# Substitutions in an antibody Fv against a bacterial DUF2023 domain-containing protein

Target, a bacterial DUF2023 domain-containing protein: MKVFNHHLYEYEKGLRNLILHTTKSKHQDFMVRRLENKQIAYVIYPVSAKKINIFFGDQNCIEVIKKINKADLKAYTDEEDFILGIMLGYDRLKQCERYLQRKDQKAELKAV

Starting Fv, with heavy (H:) and light (L:) chains each numbered sequentially: VH: EVTLKESGPALVKPTQTLTLTCTFSGFSLSTKMGVVGWIRQPPGKALEWLANIYLFNTEKYNPSLKNRLTISKDTSKNQVVLTMTNMDPVDTATYYCAREDDERFDVWGQGTMVTVSS VL: DIQMTQSPSSLSASVGDRVTITCLASEDIDELLAWYQQKPGKAPKLLIYAANKLASGVPSRFSGSGSGTDYTLTISSLQPEDFATYYCQQYFSLPDTFGGGTKVEIK

Predicted complex (target, then binder):
């Protein structure tokens, strides 16, 4: 719970606009209760029987995540992965580099 | 200063449906309704959580009672309503509504005693 | 469901005594535990949340401690107004569950 509380603190201070937190399913009830009480938008996807991904933050960021609507982050397209990285506040130039590397790797696999 | 008050019948007959209303008063215009819950206490016994309603209209119920409970809210009237079907004498209790802000139930109503008997 | 076992069920103490009440959870609740005071005919009053954080307006003679499954409420110097029943409540997972209560009587 300390990691979730730290993420929540960073969001409330305006340091981040979207948080992705991977944690145990047993923490879901508390996190939902806390986010609801603070009127913070969120969406939850299962990762496994015992793990979840919770996204919380800016309403528009959450609406983008809901439009993508994929529980498995590995199923994100290269474009969706790029959008997520930008919304999470990752370095924009490094996200551009990551996007190009993923496109190049897929082109190489198709040629083989 | 936020205060809560439960209202509803003091006496219901077995099998009837109980409807309880929790009304907020003294509500600060800068404070929104948080999570509202219902808790009951049979005479001389421990507290039992019944239901919560969240800001985004998510409803959570005690699984032992979930087929009997419905919770809803009307923000225009500053009210939360609990309905409990098929009342039985074992449901005789004081029923409280409470608001959760930040961490736990920090504001409670005074409670309303509901007796279930013929 | 997480079971909360509270002990003792009752106790008698004198004004000025140190009083300790314990709650045992059936599984780890990650310090998500609250303590309430209830006087006869009145609604419960929140004393402690998050195992050890004092609620607003609560006298500093009340304190909470514990982790994992074992939790304690302490009243450092019992006052006449502390005659009441005390309840713990876990809020780690739904359904929220309460302990059976501890009635504190003044000798």
């Amino acid at each position: 719970m300390k990691v979730f509380n730290h993420h929540l603190y960073e969001y409330e201070k305006g340091l981040r606009n979207l948080i992705l937190h991977t944690t145990k399913s047993k923490h879901q009830d508390f996190m939902v209760r806390r986010l609801e009480n603070k009127q913070i938008a969120y969406v939850i996807y299962p990762v496994s029987a015992k793990k979840i991904n919770i996204f919380f933050g800016d309403q528009n960021c959450i609406e983008v995540i809901k439009k993508i609507n994929k529980a498995d982050l590995k199923a994100y397209t290269d474009e969706e992965d790029f959008i997520l990285g930008i919304m999470l506040g990752y370095d924009r130039l490094k996200q551009c580099e990551r996007y190009l590397q993923r496109k190049d790797q897929k082109a190489e696999l198709k040629a083989v | 200063e936020v205060t809560l008050k439960e209202s509803g019948p003091a006496l219901v007959k077995p099998t009837q449906t109980l409807t309880l209303t929790c009304t907020f008063s003294g509500f600060s215009l800068s404070t929104k309704m948080g999570v509202v819950g219902w808790i009951r206490q049979p005479p001389g016994k421990a507290l039992e959580w019944l239901a919560n309603i969240y800001l985004f209209n998510t409803e959570k119920y005690n699984p032992s009672l979930k087929n009997r409970l419905t919770i809803s809210k009307d923000t225009s009237k500053n009210q939360v309503v609990l309905t409990m079907t098929n009342m039985d004498p074992v449901d005789t209790a004081t029923y409280y509504c409470a608001r959760e802000d930040d961490e736990r139930f920090d504001v409670w109503g005074q409670g309303t005693m509901v007796t279930v008997s013929s | 469901d997480i079971q909360m076992t509270q002990s003792p069920s009752s106790l008698s103490a004198s004004v000025g005594d140190r009083v300790t009440i314990t709650c045992l959870a059936s599984e780890d609740i990650d310090e998500l535990l609250a303590w309430y005071q209830q006087k006869p005919g009145k609604a419960p009053k929140l004393l402690i949340y998050a195992a050890n954080k004092l609620a607003s307006g609560v006298p500093s003679r009340f304190s909470g401690s514990g982790s994992g499954t074992d939790y304690t409420l302490t009243i450092s110097s019992l006052q006449p107004e502390d005659f009441a029943t005390y309840y713990c409540q876990q809020y780690f997972s739904l359904p929220d569950t309460f302990g059976g209560g501890t009635k504190v009587e003044i000798k």

All structures and effects on binding described here are computational predictions, not measurements.

## Mutant 1: H:p.Glu100Asp/H:p.Asp106Glu

H:p.Glu100Asp/H:p.Asp106Glu is predicted to leave the stability of the complex essentially unchanged. The shorter H:Asp100 still packs against target Arg33, keeps the salt bridge to it and adds a hydrogen bond to target Asn37. Neither acid at H:106 has a steady target partner. Nearby, H:Tyr54 gains packing on target Val32 while H:Val35 loses it on Asn37, so gains and losses may cancel. The starting design remains the current lead.

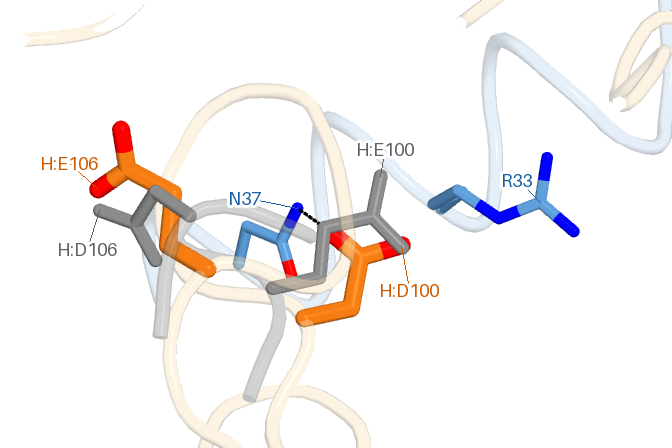
H:p.Glu100Asp/H:p.Asp106Glu, with old side chains in gray, new ones in orange, and target Arg33 and Asn37 in blue. Throughout, dashed lines are the polar contacts of just the one model drawn; only those that persist from model to model count as bonds in the text.

## Mutant 2: H:p.Leu55Val/L:p.Asp96Thr

H:p.Leu55Val/L:p.Asp96Thr is predicted to destabilize the complex severely, and is dropped. In the current lead, H:Leu55 rests on target Gln39 and has a backbone hydrogen bond with target Glu36, while L:Asp96 forms a salt bridge with target Arg33. The mutant cannot be placed reliably on the target. Losing the negative charge is a plausible cause, though the two substitutions are not separated.

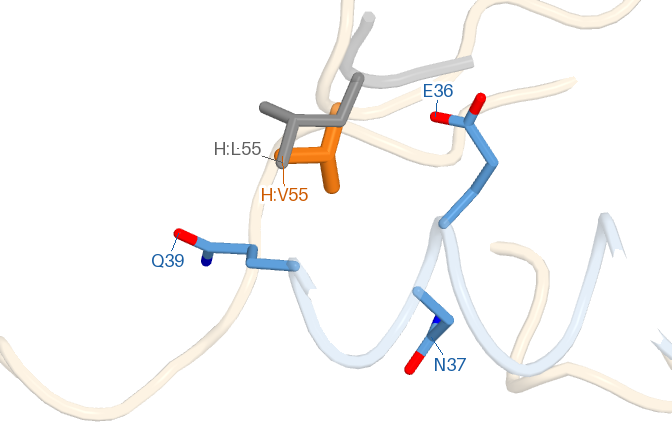
H:p.Leu55Val beside target Glu36, Asn37 and Gln39.

## Mutant 3: H:p.Thr58Ser

H:p.Thr58Ser is predicted to stabilize the complex and becomes the current lead. In CDR-H2, H:Thr58 only grazes target Glu36 and Tyr42, and serine makes no lasting contact. The gains lie elsewhere: H:Tyr54 and H:Asn57 now pack against target Val32, and H:Glu100 hydrogen-bonds to target Asn37. Removing a methyl group may let the neighboring residues settle more closely onto the target helix.

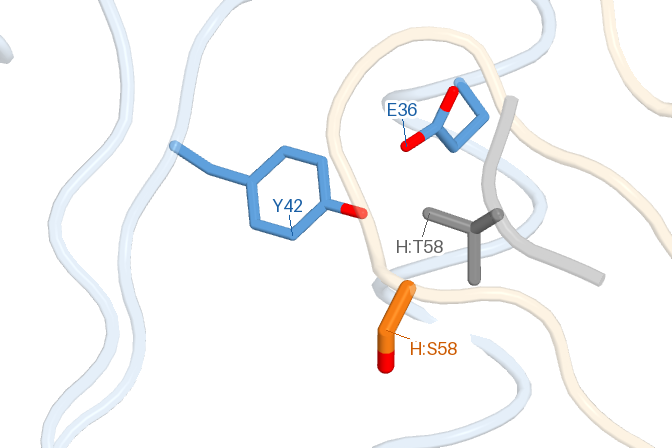
H:p.Thr58Ser with target Glu36 and Tyr42.

## Mutant 4: H:p.Arg104His/L:p.Ser93Phe

The pair H:p.Arg104His/L:p.Ser93Phe is predicted to destabilize the complex and is not kept. Histidine removes a CDR-H3 positive charge from beside target Arg33 and finds no steady partner. In CDR-L3, L:Ser93 brushes target Lys26 and Asp29, whereas phenylalanine packs against Lys26. Both changes look harmless or helpful, so the contacts do not explain the result.

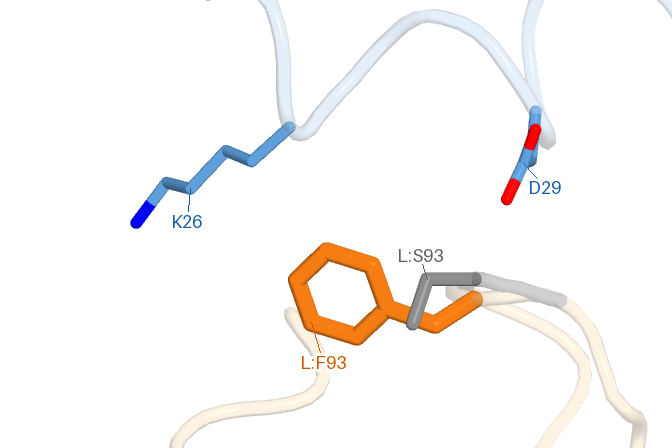
L:p.Ser93Phe with target Lys26 and Asp29.

## Mutant 5: H:p.Met33Gly/H:p.Glu100Gln

For H:p.Met33Gly/H:p.Glu100Gln, strong destabilization is predicted, and the current lead stands. No trustworthy bound arrangement emerges. Glutamine has roughly the shape of H:Glu100 but cannot reproduce its salt bridge with target Arg33. H:Met33 hardly reaches target Gln39, yet glycine could loosen CDR-H1. Either change may contribute.

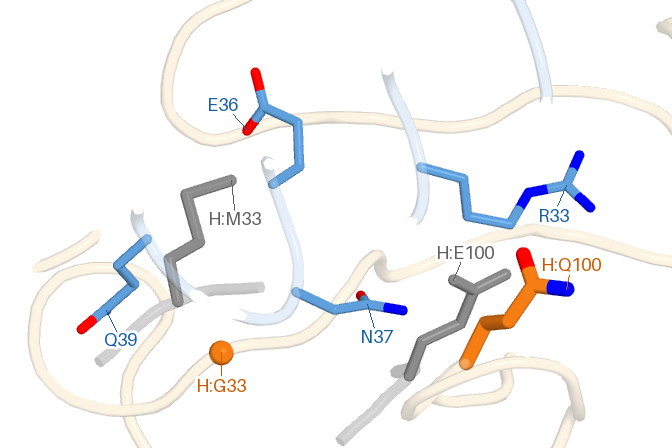
H:p.Met33Gly/H:p.Glu100Gln with target Arg33, Glu36, Asn37 and Gln39.

## Mutant 6: H:p.Asn57Met/L:p.Phe92Asn

H:p.Asn57Met/L:p.Phe92Asn is predicted to destabilize the complex and is set aside. H:Met57 preserves the packing on target Val32 and the backbone hydrogen bond with target Glu36, adding another with target Tyr42. H:Asp102 also gains a salt bridge to target Arg34. However, L:Phe92 lies against target Lys26 and His27, while asparagine merely skims that region. The lost aromatic surface may outweigh the gains.

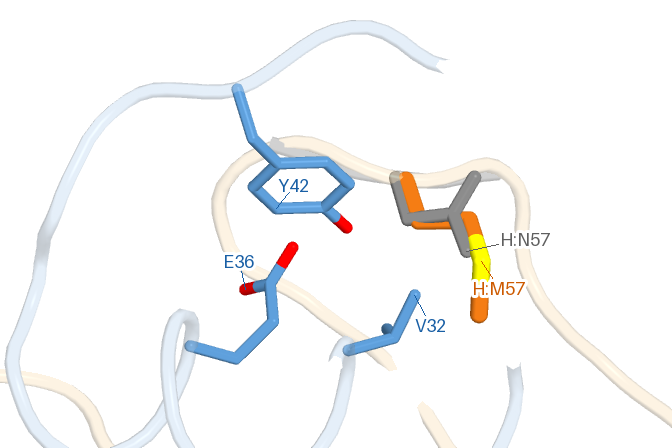
H:p.Asn57Met with target Val32, Glu36 and Tyr42.

## Mutant 7: H:p.Phe56Met/L:p.Leu32Tyr

H:p.Phe56Met/L:p.Leu32Tyr is predicted to destabilize the complex greatly and is rejected. H:Phe56 covers target Glu36 and the stretch from Gln39 to Tyr42; methionine keeps most of this but misses Ala41. H:Asn57 lets go of target Val32 and Glu36, and H:Glu100 loses its hydrogen bond to target Asn37. L:Tyr32 meets target Phe30 as leucine does. A flexible chain replacing a flat ring, or extra bulk in CDR-L1, could disturb the fit.

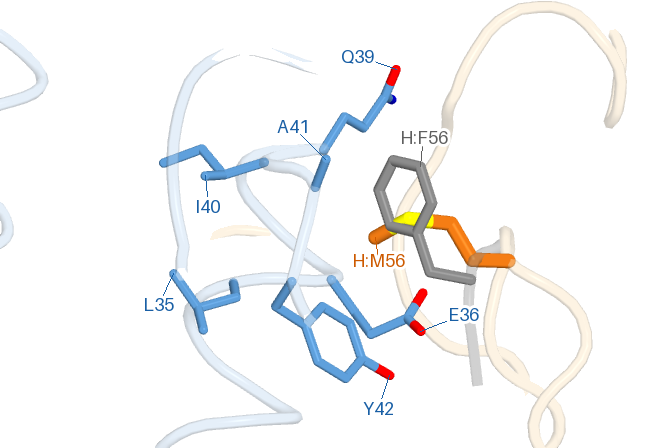
H:p.Phe56Met with target Leu35, Glu36, Gln39, Ile40, Ala41 and Tyr42.

## Mutant 8: H:p.Asp101His/L:p.Asp30Tyr

Together, H:p.Asp101His/L:p.Asp30Tyr are predicted to stabilize the complex, and both enter the current lead. In CDR-L1, L:Asp30 has only a marginal contact with target Met1. Tyrosine packs against that methionine and hydrogen-bonds to target Lys26, as suits a ring with a polar tip. Position H:101 stays at the fringe of target Asn37. H:Glu103 gains packing on target Arg33 and Arg34, although H:Val35 loses a backbone hydrogen bond with Asn37 and H:Asn57 leaves target Val32. The contacts point toward the tyrosine, but its effect is not isolated.

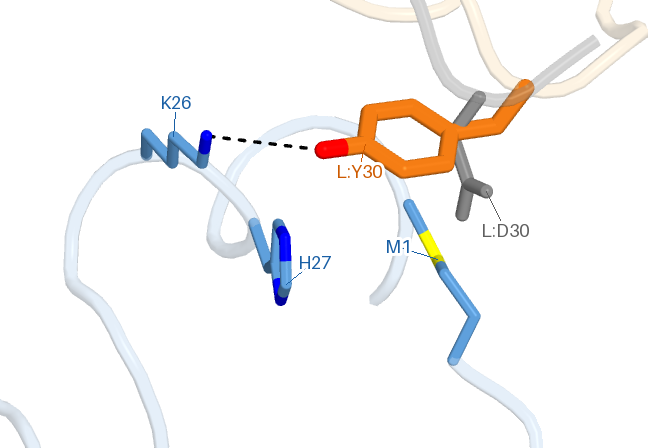
L:p.Asp30Tyr with target Met1, Lys26 and His27.

## Mutant 9: L:p.Asp96Gln

On its own, L:p.Asp96Gln is predicted to destabilize the complex sharply, so aspartate stays. The salt bridge from CDR-L3 to target Arg33 disappears, and neutral glutamine finds no replacement partner. H:Glu103 also stops packing on Arg33, and a backbone hydrogen bond between H:Asp102 and target Asn37 is lost. A new one between H:Thr31 and target Gln39 evidently does not compensate. This single substitution argues that the acid at L:96 is an anchor.

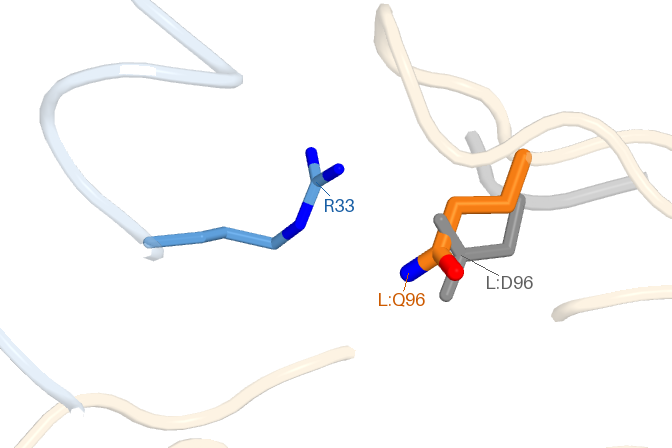
L:p.Asp96Gln beside target Arg33.

## Mutant 10: H:p.Leu55Lys/L:p.Ser93Lys

With H:p.Leu55Lys/L:p.Ser93Lys, the complex is predicted to be destabilized, and neither lysine is kept. H:Lys55 retains the backbone hydrogen bond with target Glu36 but gives up leucine's packing on target Gln39. L:Lys93, like serine, scarcely meets target Asp29. H:Val35 gains packing on Glu36, while H:Glu100 and H:Asp102 lose hydrogen bonds to target Asn37 and H:Glu103 slips off target Arg33. A looser CDR-H3 may account for the decline.

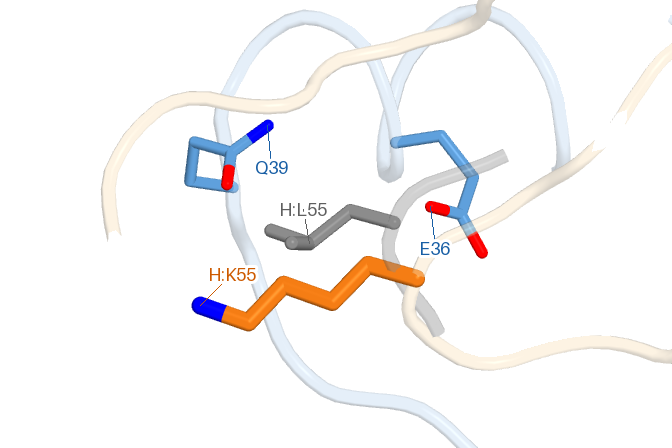
H:p.Leu55Lys with target Glu36 and Gln39.

## Mutant 11: H:p.Asn52Asp/L:p.Tyr91Ala

H:p.Asn52Asp/L:p.Tyr91Ala is predicted to destabilize the complex heavily and is discarded. H:Asp52 turns a faint contact with target Arg33 into a salt bridge. H:Asp102 trades its bond with target Asn37 for a salt bridge to target Arg34, and H:Glu103 loses packing on Arg33 while gaining it on target Phe30. Meanwhile, L:Ala91 lacks tyrosine's backbone hydrogen bond with Arg33. Removing the ring may leave a cavity, or another acid may crowd those already around the arginine. New salt bridges alone do not ensure a better prediction.

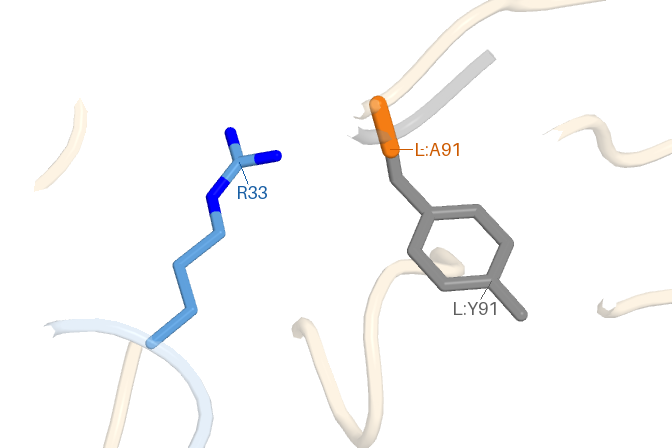
L:p.Tyr91Ala beside target Arg33.

## Mutant 12: H:p.Tyr54His/L:p.Ser93Lys

For H:p.Tyr54His/L:p.Ser93Lys, the predicted destabilization is large, and the current lead is unchanged. H:Tyr54 normally lies across target Val32 and Glu36, a helical turn apart, while L:Ser93 is peripheral to target Asp29. The smaller, more polar histidine may cover that patch poorly, but the mutant's placement is too uncertain to show its contacts.

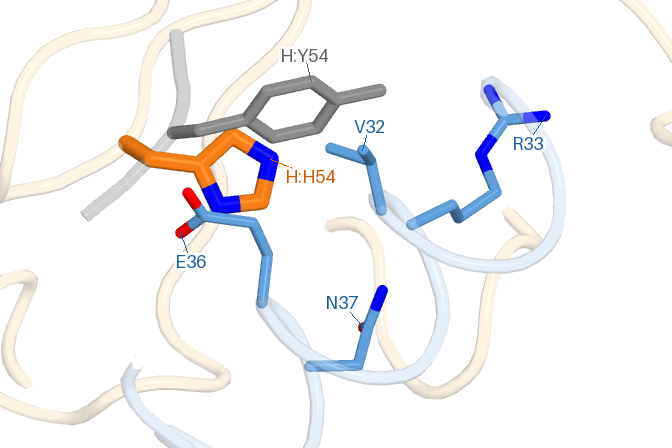
H:p.Tyr54His laid onto the current lead's pose, with target Val32, Arg33, Glu36 and Asn37.

## Mutant 13: H:p.Leu55Thr/H:p.Ser58Asn

H:p.Leu55Thr/H:p.Ser58Asn is predicted to be about neutral and is not carried forward. H:Thr55 keeps leucine's contacts with target Glu36 and Gln39 and adds a hydrogen bond to the Glu36 backbone. H:Asn58 hydrogen-bonds to target Glu36 and Tyr42, which serine only grazes, while H:Glu103 loses packing on target Arg33. The new hydrogen bonds may do little more than replace those made with water.

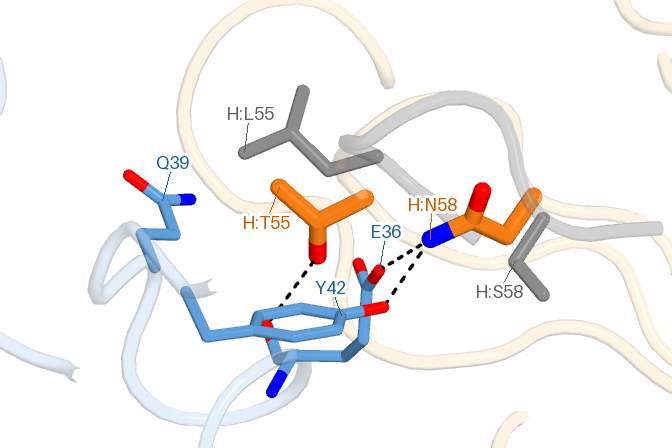
H:p.Leu55Thr/H:p.Ser58Asn with target Glu36, Gln39 and Tyr42.

## Mutant 14: L:p.Ser93Lys

L:p.Ser93Lys alone is predicted to destabilize the complex, so serine is retained. Despite its opposite charge, lysine engages target Asp29 no more than serine does. H:Asn57 gains packing on target Val32 and L:Tyr91 on target Arg33, but H:Glu103 loses its Arg33 packing and H:Asp102 its bond with target Asn37, suggesting an indirect cost. This lysine could account for mutant 10, whereas the larger drop in mutant 12 implicates H:p.Tyr54His as well.

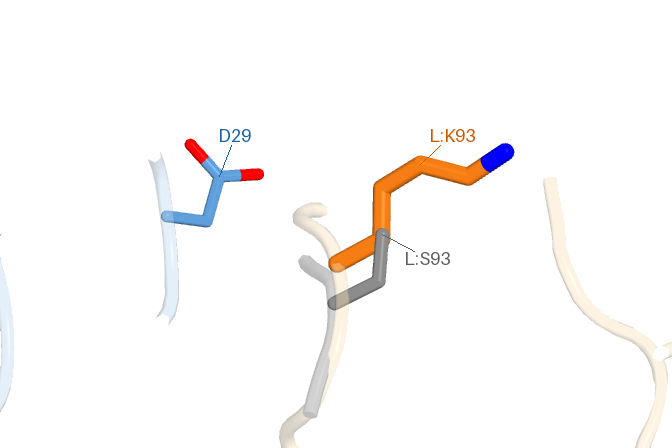
L:p.Ser93Lys beside target Asp29.

## Mutant 15: H:p.Arg104Val/H:p.Asp106Glu

H:p.Arg104Val/H:p.Asp106Glu is predicted to stabilize the complex and becomes the current lead. Neither CDR-H3 position holds a steady target contact before or after. H:Glu103 gains a backbone hydrogen bond with target Arg33 and H:Val35 packs against target Glu36, while H:Asp102 loses its bond with target Asn37. The pair may reshape the loop or reduce repulsion from the target's arginines. Mutant 4 also removes H:Arg104, with no net benefit, so the replacement or its companion substitution appears to matter.

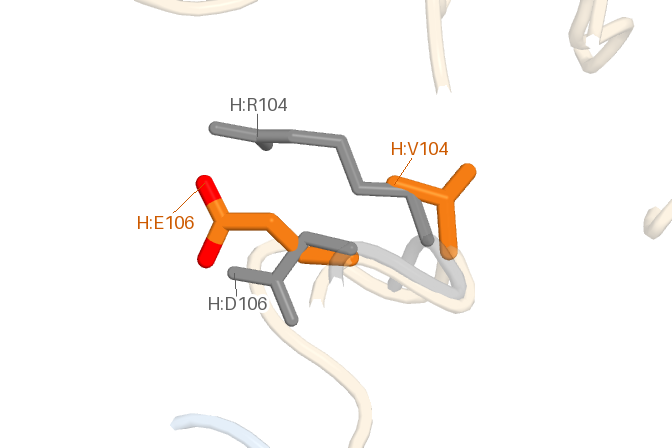
H:p.Arg104Val/H:p.Asp106Glu, with no target residue near enough to be drawn.

## Mutant 16: H:p.Val35Phe/H:p.Phe56Asp

The combination H:p.Val35Phe/H:p.Phe56Asp is predicted to destabilize the complex severely and is dropped. No dependable binding geometry is found. In CDR-H1, H:Val35 fits against target Glu36 and Asn37, where phenylalanine may be too large. Aspartate at H:56 removes the ring spanning target Gln39 to Tyr42 and would bring a like charge close to Glu36. Either could disrupt the interface.

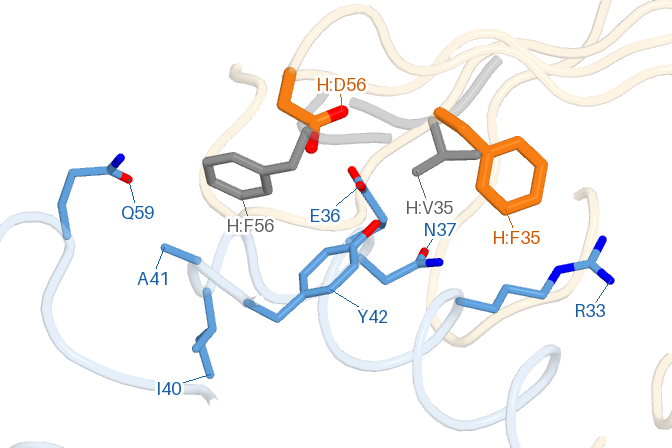
H:p.Val35Phe/H:p.Phe56Asp laid onto the current lead's pose, with target Arg33, Glu36, Asn37, Ile40, Ala41, Tyr42 and Gln59.

## Mutant 17: H:p.Tyr54Arg/H:p.Glu100Lys

H:p.Tyr54Arg/H:p.Glu100Lys is predicted to destabilize the complex strongly and is not kept. The Fv adopts a different pose. H:Arg54 abandons tyrosine's patch on target Val32 and Glu36, instead hydrogen-bonding to the backbone of target Lys38 and Gln39 and packing on the latter. H:Lys100 loses the salt bridge to target Arg33 and only brushes target Asn37. Charge reversal facing the arginine plausibly helps drive the shift.

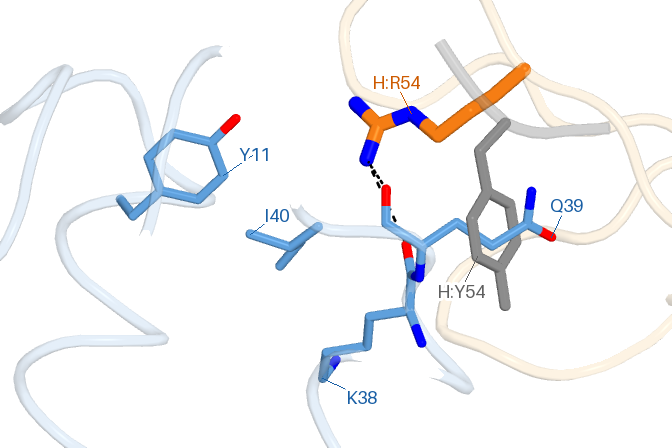
H:p.Tyr54Arg, with the old binder laid onto the new pose beside target Tyr11, Lys38, Gln39 and Ile40.

## Mutant 18: H:p.Leu55Phe/H:p.His101Glu

H:p.Leu55Phe/H:p.His101Glu is predicted to stabilize the complex, and both substitutions are kept. H:Phe55 preserves the backbone hydrogen bond with target Glu36 and the packing on target Gln39, and H:Glu101 remains marginal to target Asn37. H:Asn57 loses its contacts with target Glu36 and Tyr42. The contacts therefore do not explain the gain, although a broader surface on Gln39 or more negative charge near the target's arginines might.

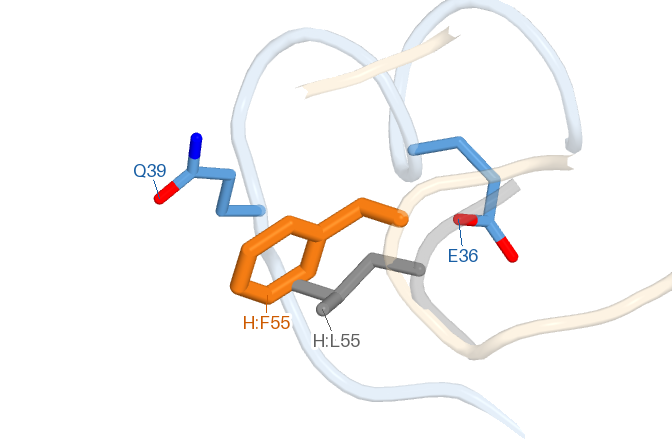
H:p.Leu55Phe with target Glu36 and Gln39.

## The resulting design

Mutant 18 ranks best overall, with a confidently modelled interface and a complex predicted to be far more stable than the starting one. It differs from the start by H:p.Leu55Phe/H:p.Thr58Ser/H:p.Asp101Glu/H:p.Arg104Val/H:p.Asp106Glu/L:p.Asp30Tyr.

Its sequence: VH: EVTLKESGPALVKPTQTLTLTCTFSGFSLSTKMGVVGWIRQPPGKALEWLANIYFFNSEKYNPSLKNRLTISKDTSKNQVVLTMTNMDPVDTATYYCAREEDEVFEVWGQGTMVTVSS VL: DIQMTQSPSSLSASVGDRVTITCLASEDIYELLAWYQQKPGKAPKLLIYAANKLASGVPSRFSGSGSGTDYTLTISSLQPEDFATYYCQQYFSLPDTFGGGTKVEIK

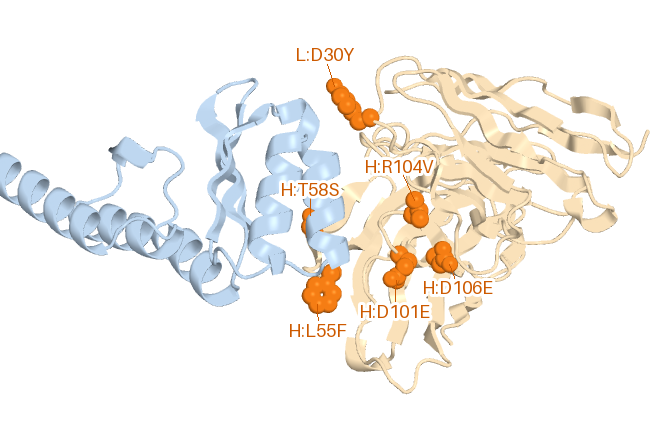
The whole final complex, with the target in pale blue, the binder in pale orange and side chains that differ from the start as orange spheres.

## What this target wants from a binder

The predictions favor acids facing the target's helical arginines. L:Asp96 and H:Glu100 pair with target Arg33, and H:Glu103 with target Arg34. The evidence is cleanest at L:96, while aspartate also appears acceptable at H:100.

Around this charged center, they favor aromatic and aliphatic packing. H:Tyr54 covers target Val32 and Glu36, H:Phe56 spans target Gln39 to Tyr42, and the compact H:Val35 meets target Glu36 and Asn37. H:55 seems more permissive, with leucine, threonine and phenylalanine all reaching Gln39. In the light chain, L:Tyr30, L:Leu32, L:Phe92 and L:Leu94 cover the patch formed by target Met1, His27, Asp29 and Phe30. Serine is favored over threonine at H:58 and over lysine at L:93.

The predictions disfavor neutralizing or reversing the acids that hold target Arg33. They also disfavor replacing the aromatic residues at H:54, H:56, L:91 and L:92, although that evidence, like the evidence at H:100, comes from paired substitutions. Extra polar contacts elsewhere do not make up for those losses in the modelled complexes.